Designing a minibinder against a ClpP-related head maturation protease

The target is a ClpP-related head maturation protease from Enterobacteriaceae, or possibly one domain of it.

Target sequence: MMINPRASLAGVDAANGQCWYEIRALAAGRVEIFLYDVIGGWGITAQQFVTDCKEAGVFEASAVALHIHSPGGDVMQGFAIYNTLSRLKAKVDIWVDGVAASMASMIVCLPGATVHMPENAWLMVHKPWGGIAGDSDDMRDYADWLDRNEALMLSAYMNKTGLGQEELEAMLKAETWLNGAEAVEKGI

Starting binder sequence: DEAEKLLRKAEKMLKKNKDISKDARKAAKKFIKVSRKIVDDDDDDNDKKKKLFKKAYKYYRKAAKLGKDLPKELRQVLMMAFLGLP

Predicted starting complex, target first:
């Protein structure tokens, strides 16, 4: 038996800013997921996330509590996690425990999920960014790629908030930080 | 305070590692400086807190972007310090 629901709650370490990524199967077909790390790269990869979901029975769960405290990370890994979560049959509750920045904020906008934003929690939206080495054509192609990913992120934000595209584009450009009250006012 | 502990750890790691590029070191140092202001500040001015937190994230992101020049453990410590800010 690989599941210990009490070990990660002793995770006062996560409240103290330590990395924490865990999926707990609980009684009555409930699952808790803790995303307290970078998305992608040296943090939570989509491959690891899907594998762990299978092992913990997430796809068969009746209810999922998703806890987020993340600076964001890789756009493509974030989309893969978002798409995996969007296929769940379970009712999803999302708790922004501290910070959901960048790709983590996009995951907060999961369709059909109920979002719990404490007044002292933070959501941040910004334009996807990156860097490449290459000639001017490579840079233009990469800029187009970034714009297409931004459009996909905008679609998720629009669907969740009901805000118009022009307003959300301005928010992303400004690197907008919303506390819990501000996020609720915006429809989250 | 765990965030202060992690900031001290990050600072020590910067001193020990001589292979870190000038730009990565500068970004990490600025992150630590701003984060200490957040940790040490008892002021409940929301506008000031938001401004400092935004600045801390900016320098964290800059250091992470230059992360190929930072040891993996140092990058993790910086991320944990950011997530632990009050």

Every structure and outcome here is predicted by computer, and none has been measured.

1. What do K50R + R61E + K72Y, in helices 3 and 4, do to the starting binder? Result: A predicted gain, and this candidate becomes the baseline for the next. The starting binder cannot be placed reliably on the target, but this one can. R50 lies against target W122 and W177, hydrogen-bonds to the W177 backbone and forms a salt bridge with target E182. E61 hydrogen-bonds to target W129, and Y72 rests on target W42. All three find partners, so none earns sole credit.

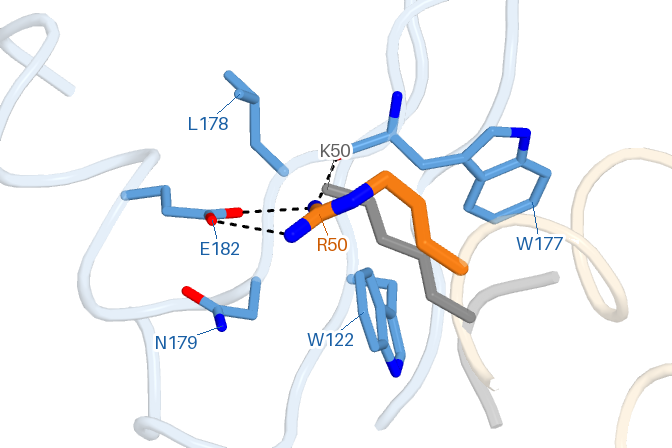
K50R is shown with the old side chain in gray, the new one in orange, and target residues including W122, W177 and E182 in blue. These views use one predicted model apiece and draw its polar contacts as dashes; the text counts only contacts that most of the models share.

2. How does R75K + M80H + L83F, all in helix 4, fare? Result: It is predicted to be severely damaging, and the baseline stays. Beforehand, R75 touches target W42, M80 grazes target N16, and L83 sits against target H69, S70 and P71. Afterward there is no dependable binding arrangement, so the harm cannot be traced to one change.

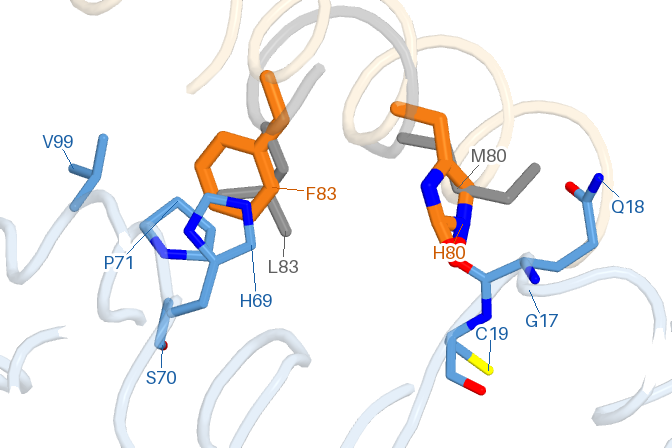
L83F and M80H are shown with target G17, Q18, C19, H69, S70 and P71.

3. What follows from K65R + E73V + F82W, in helices 3 and 4? Result: A large predicted loss, so the changes are dropped. In the baseline, K65 hydrogen-bonds to the backbone of target W129, F82 meets target P71, and E73 has no lasting partner. The candidate cannot be placed with confidence. Tryptophan may be too bulky beside target P71, but that change is not tested alone.

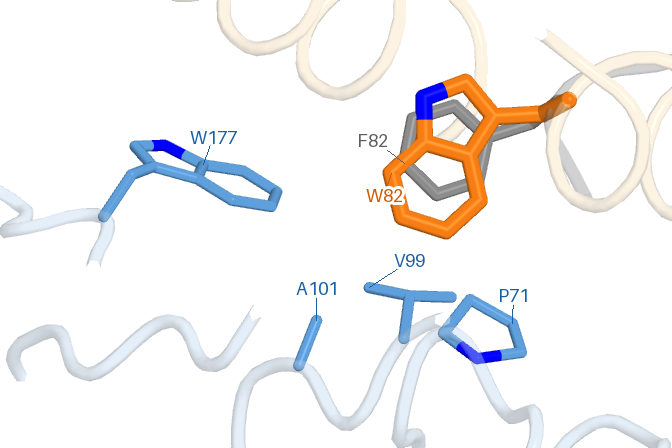
F82W is shown with target P71, V99, A101 and W177.

4. How does K65F + Y72R, in helices 3 and 4, compare? Result: It is superior by the score and becomes the baseline. F65 gives up lysine's hydrogen bond but stays against target W129, and R72 keeps contact with target W42. Binder M79 loses target V38. A nonpolar ring may suit the tryptophan better than a charged amine, though the contacts show no obvious gain.

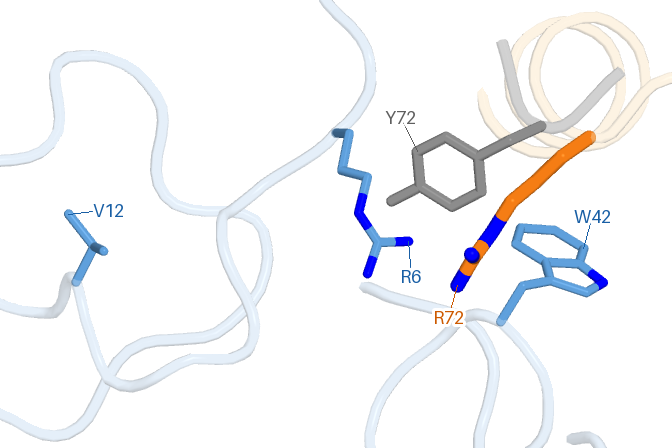
Y72R is shown with target R6, V12 and W42.

5. What is the effect of E61Q + F82V, in helices 3 and 4? Result: The pair is expected to reduce affinity and is not kept. Q61 still touches target W129 but lacks glutamate's hydrogen bond, and the smaller V82 no longer reaches target P71. Binder K54 also loses target W177, and binder L83 its backbone hydrogen bond to target H69. New contacts by binder F65, M79 and M80 apparently do not compensate.

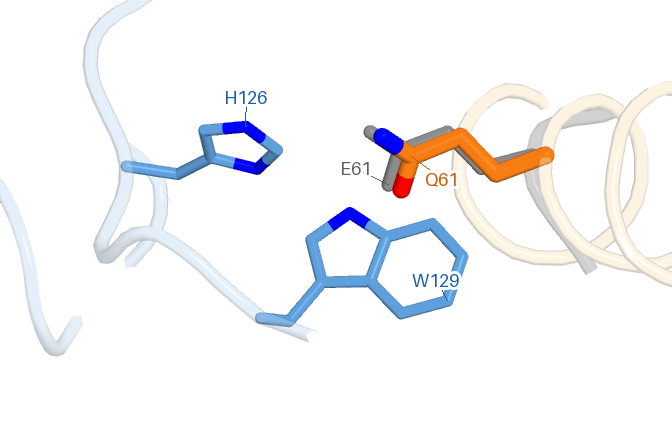
E61Q is shown with target H126 and W129.

6. What happens with F53L + R72Y, in helices 3 and 4? Result: This is predicted to be advantageous and becomes the baseline. Where F53 only brushes target W177, L53 settles against both W122 and W177, perhaps because a branched chain fits there better than a flat ring. Y72 stays on target W42 and adds a hydrogen bond to target N4, while binder M80 gains target Q18. Either change could be responsible.

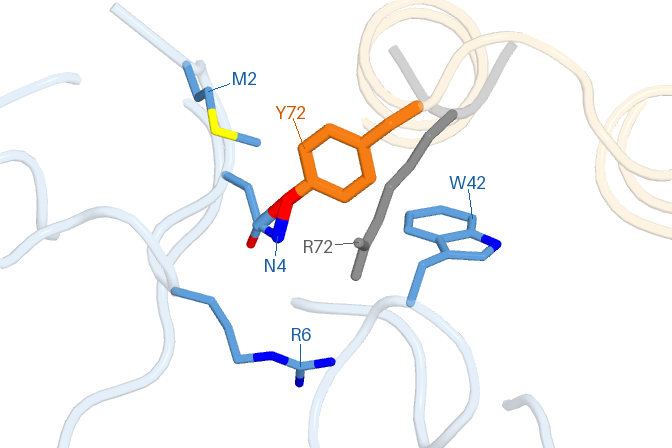
R72Y is shown with target M2, N4, R6 and W42.

7. How does L53F + Y72K, at the same two positions, fare? Result: It is inferior by the score, so L53 and Y72 remain. F53 again makes only glancing contact with target W177. K72 lies on target W42 without the hydrogen bond to target N4. This mirrors the previous candidate, still without separating the two positions.

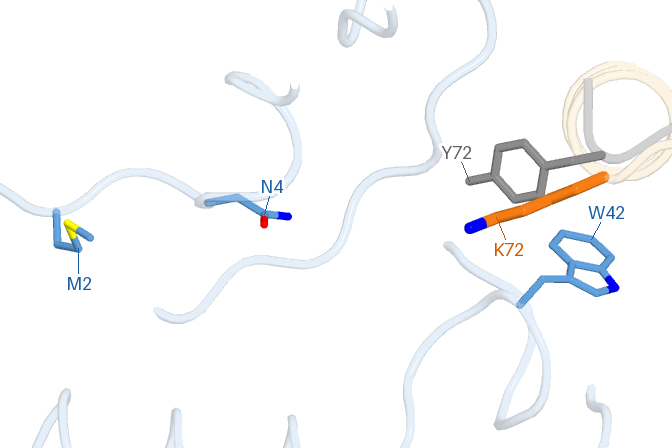
Y72K is shown with target M2, N4 and W42.

8. What do F65A + Y72A + R75I, in helices 3 and 4, bring? Result: They are expected to hurt and are set aside. A65 still touches target W129 and I75 still touches target W42, but A72 loses both target N4 and W42. Binder M79 also parts from target D37. Replacing two aromatic rings with methyl groups probably leaves the tryptophans less covered.

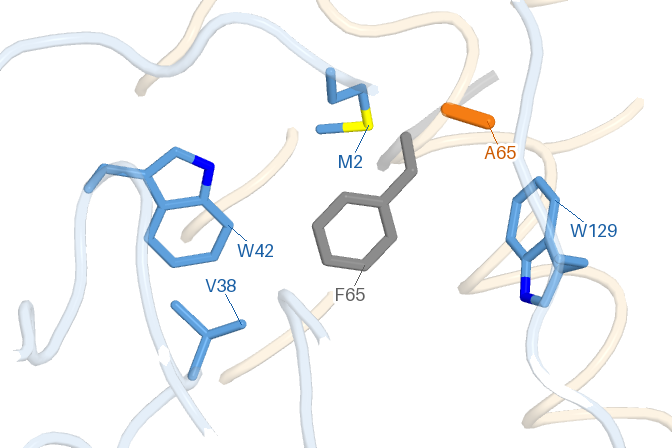
F65A is shown with target M2, V38, W42 and W129.

9. What comes of Y72E + R75L, in helix 4? Result: The pair is predicted to be tolerated, with no clear difference, and the baseline stays. The binder shifts on the target. E72 keeps target W42 but loses the hydrogen bond to target N4, and L75 only skims W42. The thinner contacts do not explain the even outcome, which suggests the N4 bond is dispensable.

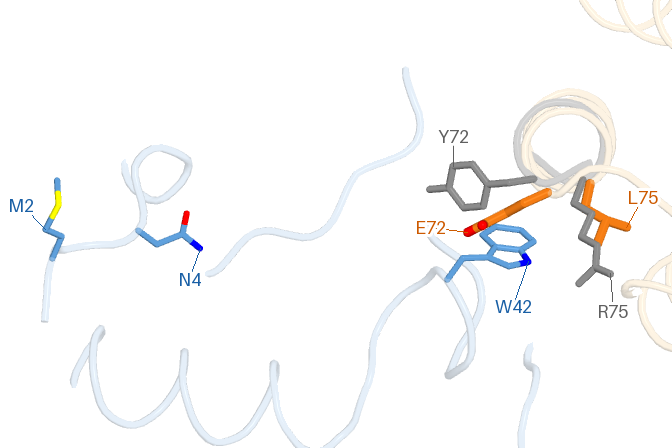
Y72E and R75L are shown with target M2, N4 and W42.

10. How does Y72R + L83F, in helix 4, compare? Result: It is far inferior by the score and is discarded. R72 trades the hydrogen bond to target N4 for one to the target W42 backbone. F83 still meets target H69, S70 and P71, but its backbone hydrogen bond to H69 is gone. Binder L53 loses target W177, while binder F65 gains target G130 and G131. Since R72 features in an earlier gain and L83F in another large loss, the bulkier F83 is the likelier cause.

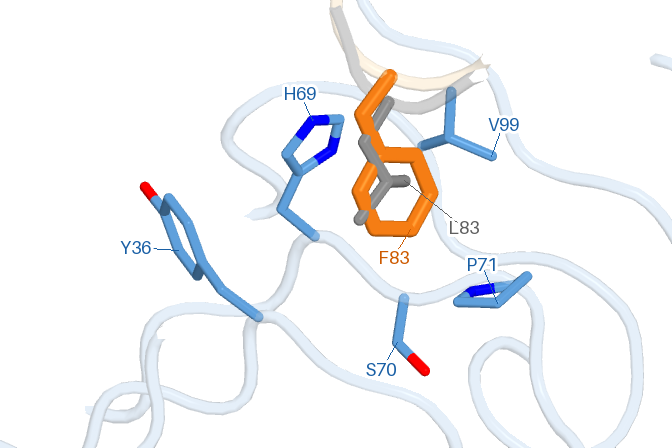
L83F is shown with target Y36, H69, S70, P71 and V99.

11. What is the effect of F65M + R75V, in helices 3 and 4? Result: A predicted loss, leaving the baseline in place. M65 keeps target W129 and V75 keeps target W42, so the contacts offer no clear explanation. The flat groups of phenylalanine and arginine may simply lie better against tryptophan.

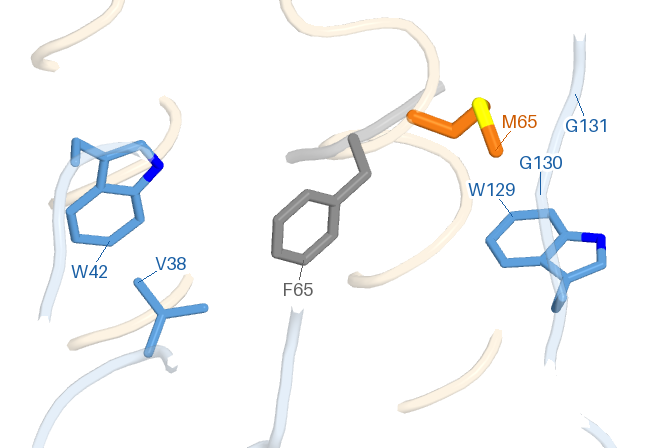
F65M is shown with target V38, W42, W129, G130 and G131.

12. What does P86F, in the loop ending the binder, do? Result: It is expected to enhance affinity and joins the baseline. Proline has no consistent target contact, whereas F86 reaches target H69, G98, V99, W122 and W177. Binder M79 also regains target V38. This change is made alone and so earns the credit, probably because its ring covers a largely nonpolar patch.

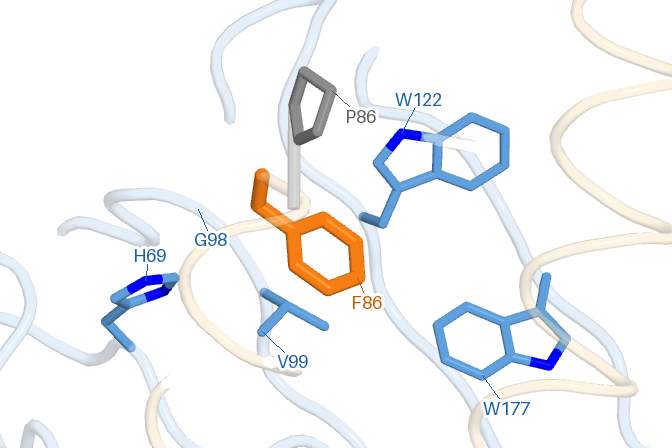
P86F is shown with target H69, G98, V99, W122 and W177, with the old binder laid onto the new pose.

13. What happens with E2K + K54E + Y60V, in helices 1 and 3? Result: The set is predicted to be highly damaging and is dropped. K54 hydrogen-bonds to the backbone of target A174 and lies along target E175 and W177, whereas E54 puts a negative charge near E175. The binder shifts, and its E61 also comes near that glutamate. V60 loses tyrosine's contact with target P71, and position 2, previously unengaged, just grazes target N16. Repulsion and lost packing plausibly both contribute.

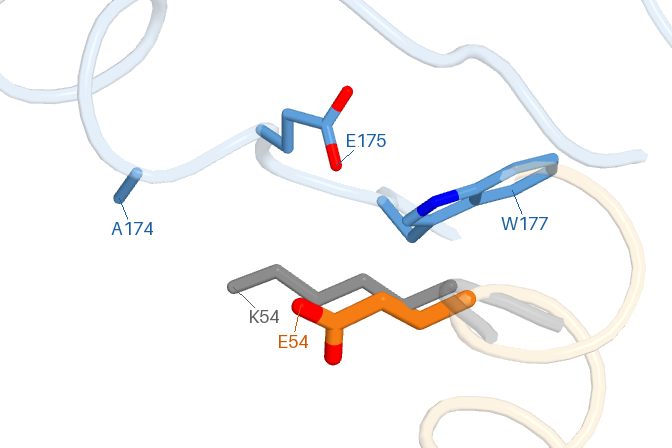
K54E is shown with target A174, E175 and W177.

14. How does M80Q, in helix 4, fare? Result: It is predicted to be roughly neutral, and the baseline keeps M80. Methionine spans target G17, Q18 and C19, while glutamine touches only C19. The contacts with G17 and Q18 therefore seem to add little.

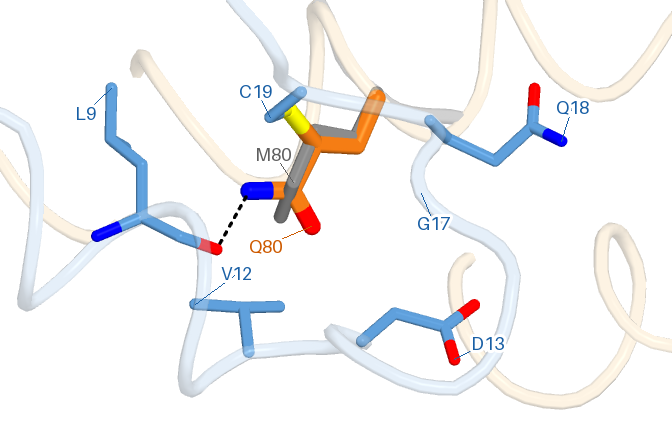
M80Q is shown with target residues including G17, Q18 and C19.

15. What follows from L83N + F86L, in helix 4 and the end loop? Result: The pair is expected to hurt and is not adopted. N83 keeps the backbone hydrogen bond to target H69 and adds another, but loses target S70 and P71. L86 retains only target V99 and W122. Binder Q76 gains a hydrogen bond to target W42, and binder F82 reaches target V99, yet these apparently cannot replace the lost nonpolar packing.

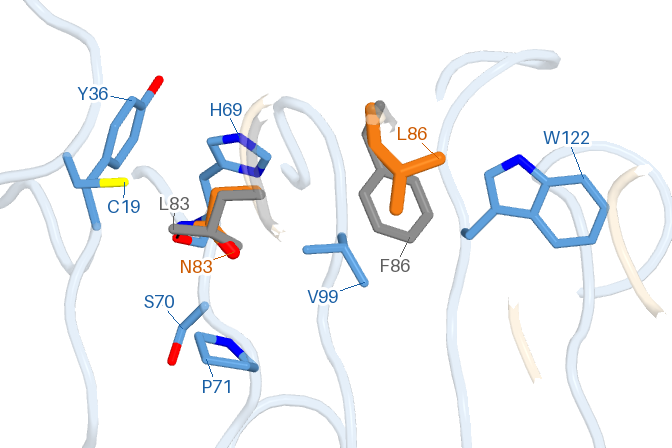
L83N and F86L are shown with target residues including H69, S70, P71, V99 and W122.

The best design is candidate 12, far superior to the start by the score and with a confidently predicted interface. It carries K50R + F53L + R61E + K65F + K72Y + P86F.

Final binder sequence: DEAEKLLRKAEKMLKKNKDISKDARKAAKKFIKVSRKIVDDDDDDNDKKRKLLKKAYKYYEKAAFLGKDLPYELRQVLMMAFLGLF

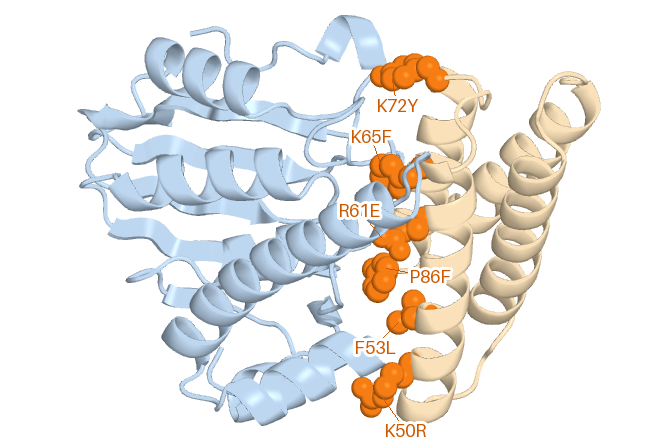
The final complex shows the target in pale blue and the binder in pale orange, with side chains that differ from the start as orange spheres.

The predictions favor a binder that covers the target's tryptophans. Around target W122 and W177, they favor leucine at binder position 53, phenylalanine at 86, and arginine at 50, which also pairs with target E182. Only F86 is shown to help on its own. Target W129 is met by a hydrogen-bond acceptor, binder E61, and by nonpolar L66. Phenylalanine is favored at binder position 65, although in the final model it rests on target V38. Binder Y72 and R75 cover target W42, with some room for alternatives.

Around target P71, the favored binder keeps aromatic Y57, Y60 and F82 alongside M79 and L83, though Y57 and M79 are never varied. Binder position 80 accepts glutamine. Judging from combined changes, the predictions favor keeping lysine at binder position 54 and avoiding a negative charge near target E175. They also argue against shrinking the rings at binder positions 60, 82 and 86, enlarging the one at 82, or replacing L83 with an aromatic or small polar side chain.